User: The target is the energy transducer TonB from Prevotellaceae, possibly a single domain of it: AMGRVNVVFIVNEDGSLSDVKVIRSIIPELDKEAIRVVKSMPKWNPAKQNGKAVKMKYVVPVNFRSE
The starting binder is an antibody Fv: VH: QVQLVQSGAEVKKPGASVKVSCRASGYTSDNYYISWVRQAPGQGLEWMGWINHQHGAPDYSQKLQGRVTMTTDTSTNTVYMELRTLQSDDTAVYYCARLVWPDDPTSFYFTLDVWGQGTTVTVSS VL: DVVMTQSPLSLPVTLGQPASISCRSSQSLLDDDGNNLLNWFQQGPGQSPRRLIYKASTRASGVPDRFSGSGSGTDFTLKISRVEAEDVGVYYCMQSVDMQFTFGGGTKVEIK

A model of the two together, with the target as the first chain:
């Protein structure tokens, strides 16, 4: 079935990702794949507040098609 | 101060598409989400989806999945919402709103703090 | 989907009198941290919505203290302690569980 797994994570000041977890689950197999996909992403540009890099929480939907 | 400025009103025929823009002005960080919400005449608010301004990766409401596309242009701080295969019941005011963490960046609570002025889309023969 | 039900649909009030608006969700809106993922918005005639309350009971900046939110889990209330002419409009609750937003049907507040 089609669905979205929403994965939350923190982007650290150096652009690395941490605390990756699922907030919208479908089934364990899709949840595991969504986490793997997010963990495979290259470093992100960190958020800036007053010119300084800061930690920030992000959510990314990972879409799974039924076909 | 921060404002979201939307493109102007549109009149469309059934079957056409409409693309509405939402530009942040006054200032924003480059890491924020934009949510789209529409309101048919005399009706309530209906959430359509959201997109991260910097990275894309939209999430759409189940009702509109397949008919809506949201995109970003980071060079102009602009987000676009395109709705395809328009019908008369798509006549509405379309709002963009900035989706933020109101407390701190590690909090998991989101809200809509700044709303655009709305864009009226009329679908008529 | 989370269903949000507001009552009443229409609320005529006398100036200076209190108003109370109910919002019920089909599922608990508590997150893992104990926050209620419930927002209240106000939309004046011909205006864009504006945020009143987030996390069920926290007033947004610039919102007068005559507005208060309460409730937890599935049942929530917005109260206006003394309705003023500027409070006319439609009030919406919105849940944000899993970043999948659902609005209530709205409550129209009118001065009678």
């Amino acid at each position: 079935a089609m669905g979205r797994v929403n994965v939350v994570f923190i982007v650290n000041e150096d652009g690395s990702l941490s605390d990756v977890k699922v907030i919208r689950s479908i089934i364990p197999e899709l949840d595991k794949e969504a986490i793997r996909v997010v963990k495979s992403m290259p470093k992100w540009n960190p958020a800036k507040q007053n010119g300084k890099a800061v930690k920030m929480k992000y959510v990314v939907p990972v879409n799974f098609r039924s076909e | 101060q921060v404002q979201l400025v939307q493109s102007g009103a549109e009149v469309k025929k059934p079957g056409a598409s409409v693309k509405v823009s939402c530009r942040a002005s006054g200032y924003t960080s480059d890491n924020y989400y934009i949510s789209w919400v529409r309101q048919a005449p005399g009706q309530g608010l209906e959430w359509m989806g959201w997109i991260n301004h910097q990275h894309g990766a939209p999430d759409y409401s189940q009702k509109l999945q397949g008919r809506v596309t949201m995109t970003t242009d980071t060079s102009t701080n602009t987000v676009y919402m395109e709705l395809r295969t328009l019908q008369s019941d798509d006549t509405a005011v379309y709002y963009c709103a900035r989706l933020v963490w109101p407390d701190d960046p590690t909090s998991f609570y989101f809200t809509l703090d700044v709303w655009g002025q709305g864009t009226t889309v009329t679908v008529s023969s | 989907d989370v269903v949000m039900t507001q009552s009443p649909l229409s609320l005529p009030v006398t100036l200076g009198q209190p108003a109370s608006i109910s919002c019920r969700s089909s599922q608990s809106l508590l997150d893992d941290d104990g926050n209620n993922l419930l927002n209240w918005f106000q939309q004046g005639p011909g205006q864009s919505p504006r945020r009143l309350i987030y996390k069920a009971s926290t007033r947004a900046s610039g919102v007068p203290d005559r507005f208060s939110g309460s409730g937890s889990g599935t049942d929530f209330t917005l109260k206006i302690s003394r309705v003023e002419a500027e409070d006319v409009g439609v009030y919406y609750c919105m849940q944000s569980v899993d970043m999948q937003f659902t609005f209530g049907g709205g409550t129209k507040v009118e001065i009678k």
Where does it sit?

Reply: It lies along the target strand running from Met56 to Pro61. Heavy Tyr33 hydrogen-bonds to the backbone of target Val59, whose neighbours include heavy Trp50, heavy Phe108 and heavy Phe110. The light chain reaches target Arg24 on a nearby loop.

All structures and outcomes here are computed predictions, not measurements. Numbering is sequential along each chain. Binder residues are marked heavy or light, and all others are the target's.

User: What does heavy Pro58→Met + heavy Trp101→Asp do?

Reply: It is predicted to be harmless but no gain, so the start remains the running best. In CDR-H3, aspartate gives up the tryptophan's packing against Met56, Lys57 and Tyr58, while heavy 58 only grazes Pro61 either way. New backbone hydrogen bonds from CDR-H1 to Lys48 and Asn50 may offset the loss.

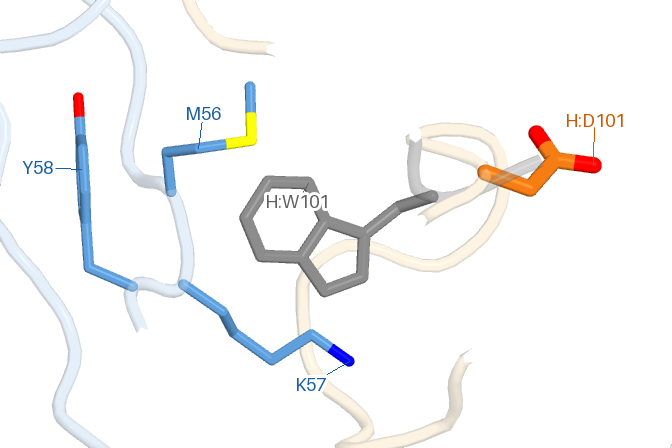
Heavy Trp101→Asp is shown with the old side chain gray, the new one orange, and target Met56, Lys57 and Tyr58 blue. Here and below, any dashes link polar atoms that lie close in one sampled model; only those that persist from model to model count as bonds in the text.

User: And heavy Tyr33→Leu + light Asp98→Ser?

Reply: This pair is predicted to be harmful and is dropped. The CDR-H1 tyrosine bonds to the Val59 backbone, and the CDR-L3 aspartate rests against Arg24. Leucine has no hydroxyl for that bond, but the variant cannot be placed reliably, so the cause is uncertain.

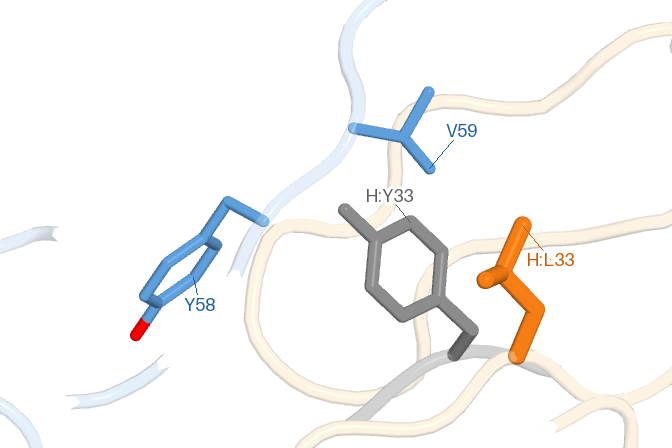
Heavy Tyr33→Leu is shown beside target Tyr58 and Val59.

User: How about heavy Trp101→Phe + light Val97→Ile?

Reply: Predicted to be helpful, it becomes the running best. The smaller ring covers Lys57, Tyr58 and Val59, leaving Met56, and the longer CDR-L3 isoleucine reaches Arg24 where valine has no stable contact. The binder shifts, trading CDR-H3 backbone bonds to Lys57 for CDR-H1 bonds to Lys48 and Asn50. Either swap could be responsible.

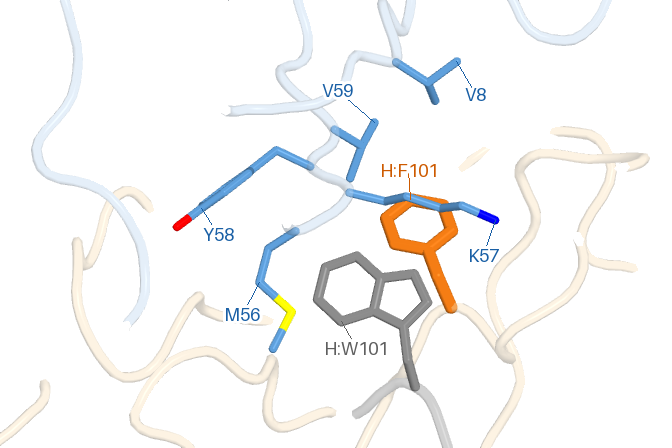
Heavy Trp101→Phe is shown with target Met56, Lys57, Tyr58 and Val59.

User: What comes of heavy Phe110→Ile + light Ile97→Lys?

Reply: The trial is predicted to be harmful, and the running best stands. Heavy 110 in CDR-H3 leaves Val59 and merely brushes Ile23, while light 97 loses Arg24. Isoleucine may lack the ring's reach, and lysine may be repelled by the arginine.

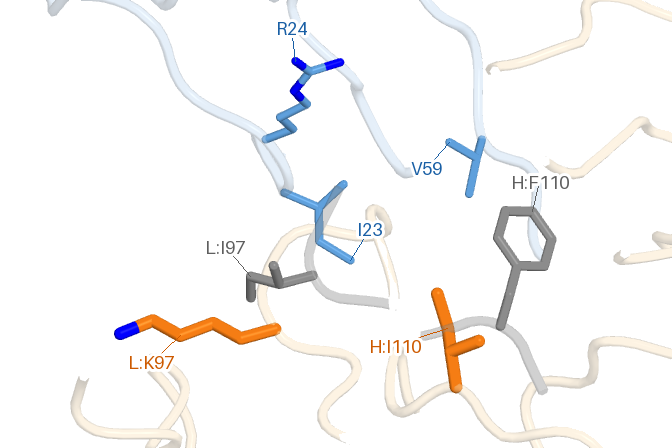
Light Ile97→Lys and heavy Phe110→Ile appear with target Ile23, Arg24 and Val59.

User: And heavy Asp30→Tyr + heavy Tyr33→Phe?

Reply: Together they are predicted to be harmful, so neither stays. Both CDR-H1 positions keep their packing, against Lys48 and Val59 respectively, but lose their hydrogen bonds to those residues' backbones. Phenylalanine is tyrosine without the hydroxyl, suggesting that a ring alone may not suffice at heavy 33.

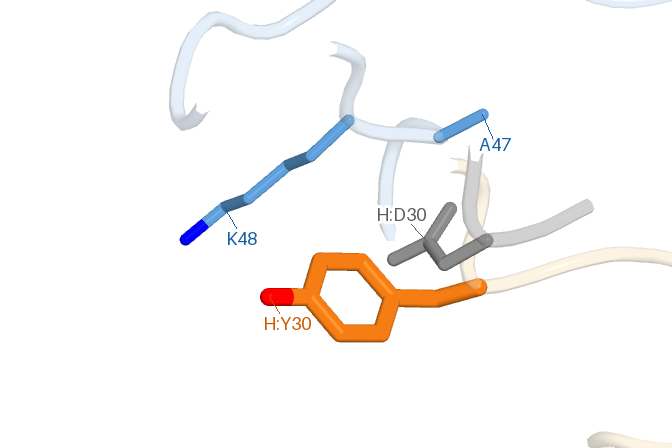
Heavy Asp30→Tyr is shown near target Ala47 and Lys48.

User: What about light Asp32→Ser + light Met99→Phe?

Reply: These swaps are predicted to be helpful and carry forward. In CDR-L3, phenylalanine keeps methionine's contacts with Asn6, Ile23 and Val59 and adds Val8, plausibly filling this largely nonpolar patch better. The pair gains even though light 32 in CDR-L1 lets go of Ile23, Arg24 and Ser25.

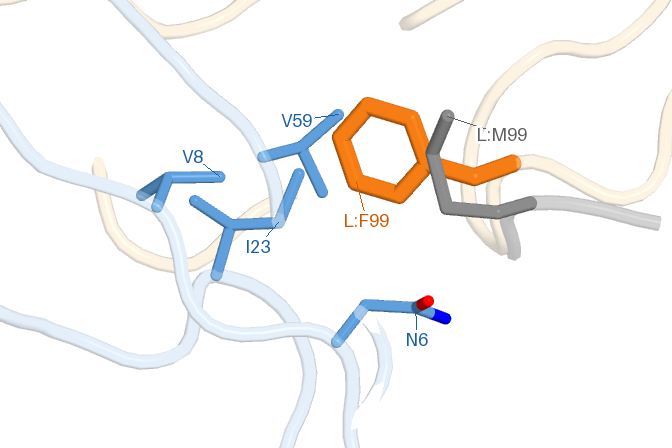
Light Met99→Phe is shown among target Asn6, Val8, Ile23 and Val59.

User: How does heavy Phe101→Leu + heavy Pro102→Arg + heavy Phe108→Asp fare?

Reply: It is predicted to be harmful and is set aside. Within CDR-H3, leucine keeps the same partners, but arginine loses proline's backbone bond to Lys57. Heavy 108 exchanges broad packing over Val8, Phe9, Lys21 and Lys57 for salt bridges to the lysines. Charge pairing, which competes with water, may not repay the lost nonpolar cover.

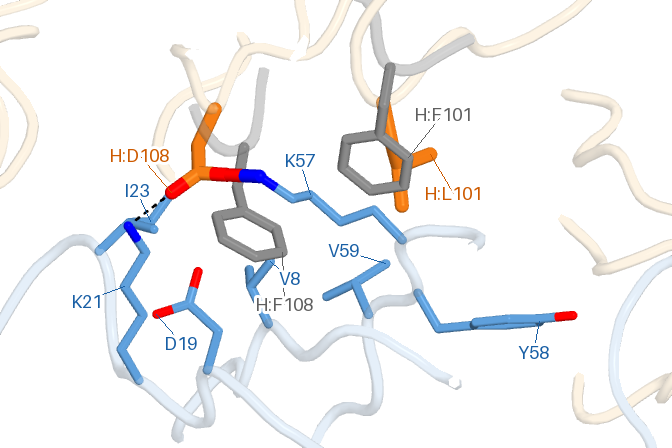
Heavy Phe108→Asp and heavy Phe101→Leu appear with target Val8, Lys21, Lys57, Tyr58 and Val59.

User: And heavy Tyr33→Leu + heavy Asp59→Asn + heavy Ser107→Arg?

Reply: This is predicted to be very harmful, leaving the running best unchanged. The original residues supply, in order, the Val59 backbone bond, a salt bridge from CDR-H2 to Arg4, and a backbone bond from CDR-H3 to Lys57. Removing the hydroxyl and the negative charge could both matter, but there is no dependable model of the new contacts.

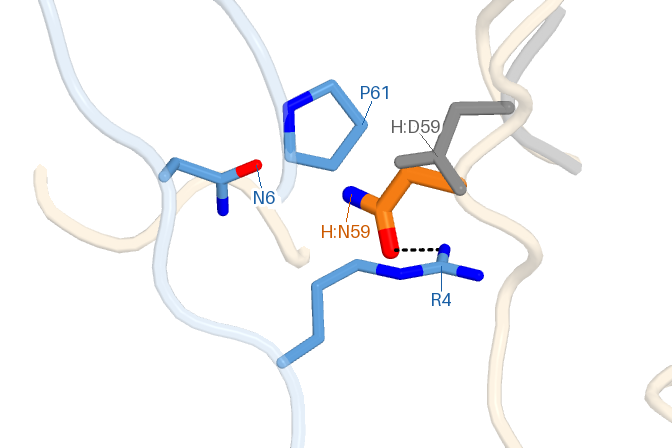
Heavy Asp59→Asn is shown with target Arg4, Asn6 and Pro61.

User: What does heavy Tyr33→Arg + heavy Phe101→Ile give?

Reply: A design that is not kept, as the swaps are predicted to be harmful. Arginine loses Val59 and only skims Met56 through Tyr58, while isoleucine retains just Lys57. The flat rings seem to fit this strand better than a flexible or branched chain.

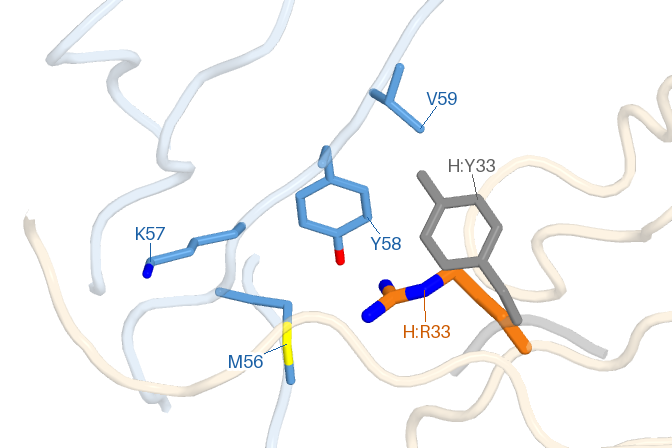
Heavy Tyr33→Arg is shown along target Met56, Lys57, Tyr58 and Val59.

User: How about heavy His55→Arg + heavy Pro102→Val + light Leu37→Tyr?

Reply: The set is predicted to be helpful and joins the running best. Heavy 55 in CDR-H2 keeps Trp44 but leaves Tyr58, heavy 102 keeps its backbone bond to Lys57, and light 37 comes just within reach of Ile23. These direct changes explain little. Elsewhere, heavy Asn31 gains a bond to the Lys57 backbone, heavy Asp59 bonds to Asn6 and heavy Phe108 meets Ile23, perhaps outweighing lost bonds to Lys48 and Asn50.

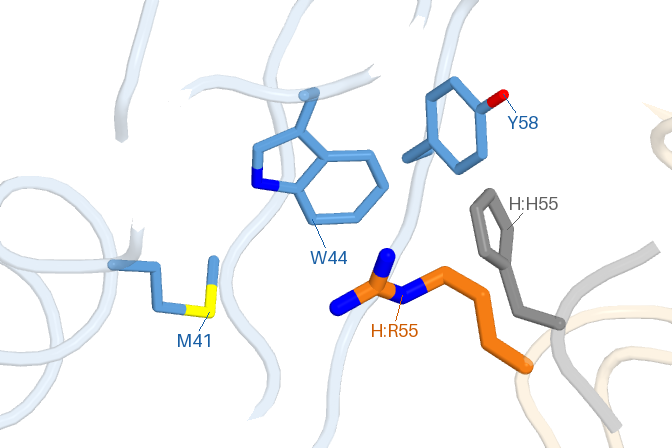
Heavy His55→Arg is shown near target Met41, Trp44 and Tyr58.

User: And heavy Asn52→Thr + heavy Phe101→Met + heavy Asp104→Ser?

Reply: Predicted to be severely harmful, the trial is discarded. Methionine misses the ring's contact with Val59, heavy 52 in CDR-H2 loses a faint touch on Tyr58, and heavy 104 keeps its backbone bond to Lys57. The binder moves, breaking the recently gained bonds from heavy Asn31 and heavy Asp59, which may explain the size of the drop.

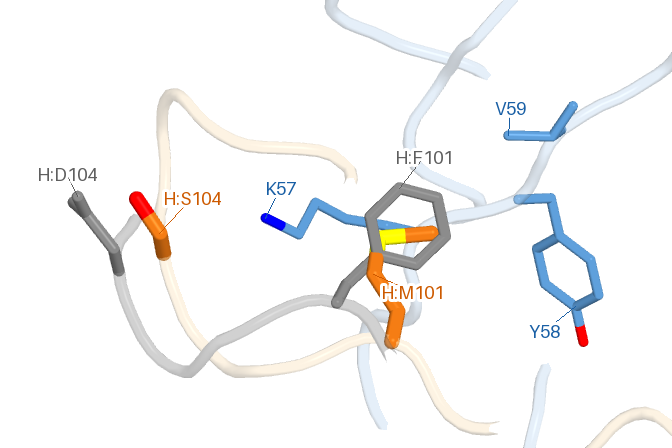
Heavy Phe101→Met and heavy Asp104→Ser appear with target Lys57, Tyr58 and Val59.

User: What happens with heavy Tyr33→Ile + heavy Phe108→His?

Reply: The pair is predicted to be harmful, so the running best holds. Isoleucine rests on Tyr58 and forfeits the Val59 bond. Histidine hydrogen-bonds to Lys21 and keeps Ile23, but loses Val8, Phe9, Ile10, Asp19 and Lys57. A smaller, polar ring probably covers this surface poorly.

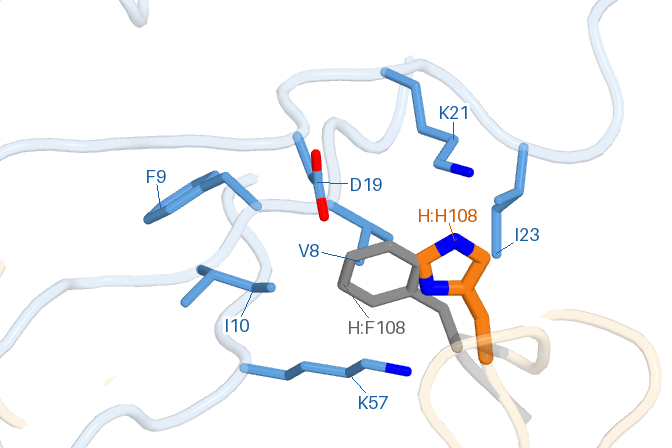
Heavy Phe108→His is shown with target Val8, Phe9, Ile10, Lys21 and Ile23.

User: And heavy Asp30→Leu + light Asp98→Asn?

Reply: This combination is predicted to be helpful, and both swaps stay. Where aspartate hardly reaches Ala47 and Lys48, leucine settles against Ala47, Gln49 and Met56. Light 98 lies against Arg24 before and after. The added nonpolar packing is a plausible cause, though the trial does not isolate it.

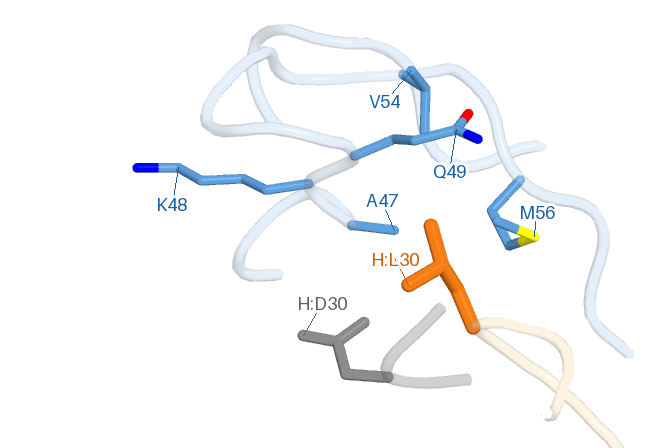
Heavy Asp30→Leu is shown among target Ala47, Lys48, Gln49 and Met56.

User: What about heavy Leu30→Gln + heavy Ala57→Met?

Reply: It is predicted to be harmful and is not adopted. Glutamine holds none of leucine's contacts, perhaps because its amide prefers water. In CDR-H2, methionine packs against Val60 where alanine only grazes Pro61, apparently without making up the difference.

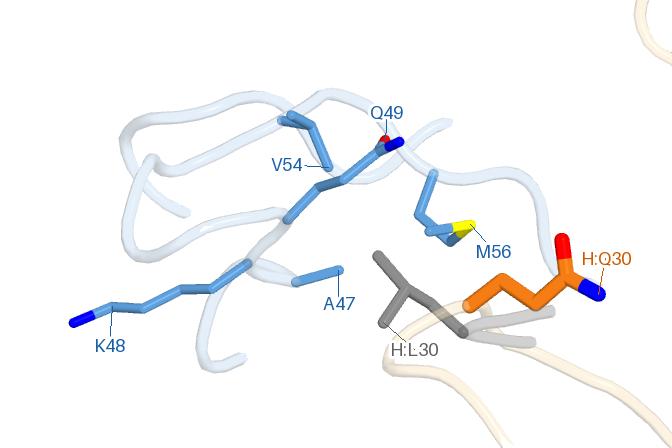
Heavy Leu30→Gln is shown near target Ala47, Gln49, Val54 and Met56.

User: How does heavy Tyr33→Phe + heavy Phe101→Trp do?

Reply: The swaps are predicted to be strongly harmful, and neither is kept. Heavy 33 packs against Tyr58 and Val59 but loses its hydrogen bond. Tryptophan sits over Met56 and Lys57, abandoning Tyr58 and Val59, while heavy Leu30 loses Met56. The bulkier ring may crowd the leucine out.

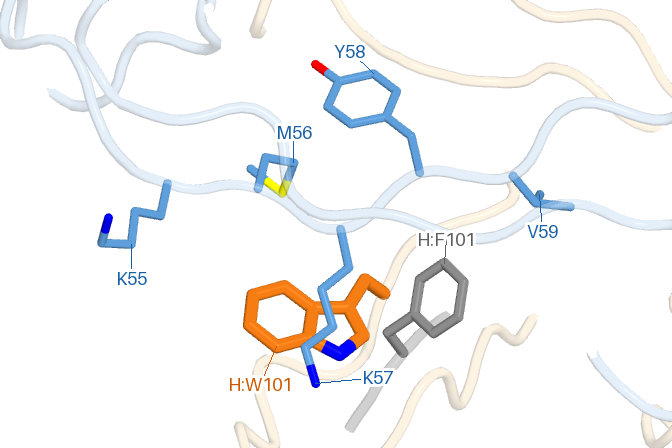
Heavy Phe101→Trp is shown along target Lys55 through Val59.

User: And heavy Leu30→Asn + heavy Arg55→His + light Asn98→Asp?

Reply: This trial is predicted to be harmful, so the running best stays. Asparagine replaces leucine's packing with bonds to the Lys48 backbone, histidine regains Tyr58, and aspartate adds a salt bridge to Arg24 and a backbone bond to Asn6. These gains seem not to cover the loss of that packing and of heavy Asn31's bond to Lys57.

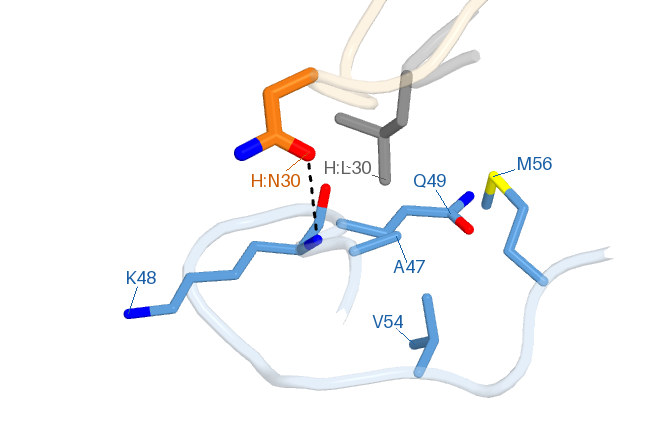
Heavy Leu30→Asn is shown with target Ala47, Lys48, Gln49 and Met56.

User: Which design is best overall?

Reply: The one carrying heavy Asp30→Leu + His55→Arg + Trp101→Phe + Pro102→Val and light Asp32→Ser + Leu37→Tyr + Val97→Ile + Asp98→Asn + Met99→Phe. It is predicted to be far better than the start, with a confidently modelled interface.

Its sequence is: VH: QVQLVQSGAEVKKPGASVKVSCRASGYTSLNYYISWVRQAPGQGLEWMGWINHQRGAPDYSQKLQGRVTMTTDTSTNTVYMELRTLQSDDTAVYYCARLVFVDDPTSFYFTLDVWGQGTTVTVSS VL: DVVMTQSPLSLPVTLGQPASISCRSSQSLLDSDGNNYLNWFQQGPGQSPRRLIYKASTRASGVPDRFSGSGSGTDFTLKISRVEAEDVGVYYCMQSINFQFTFGGGTKVEIK

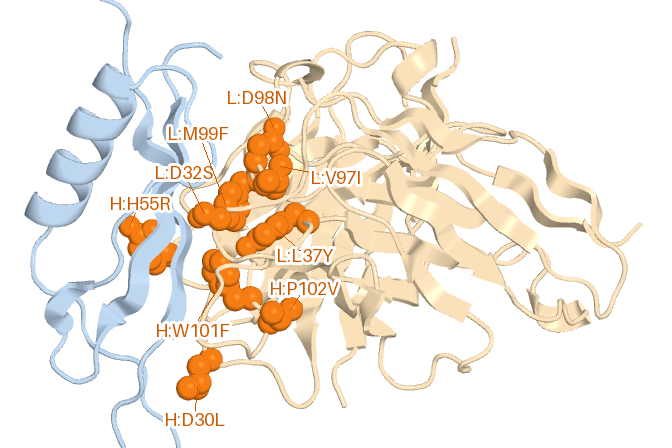
The whole final complex shows the target pale blue, the binder pale orange, and side chains that differ from the start as orange spheres.

User: What does this target want from a binder?

Reply: The predictions favor aromatic packing around Val59, together with hydrogen bonds along its strand. That means tyrosine at heavy 33 to reach the backbone, and phenylalanine at heavy 101, heavy 110 and light 99, alongside the untested heavy Trp50. They also favor phenylalanine at heavy 108 across Val8 to Ile10, leucine at heavy 30 between Ala47 and Met56, isoleucine at light 97 against Arg24, and aspartate at heavy 59 facing Arg4.

They disfavor removing the heavy Tyr33 hydroxyl, replacing heavy Phe101 with a larger ring or an aliphatic chain, placing lysine beside Arg24, and trading the packing at heavy 30 or heavy 108 for polar contacts. Because every swap comes with others, each preference is an inference, firmest where it recurs across trials.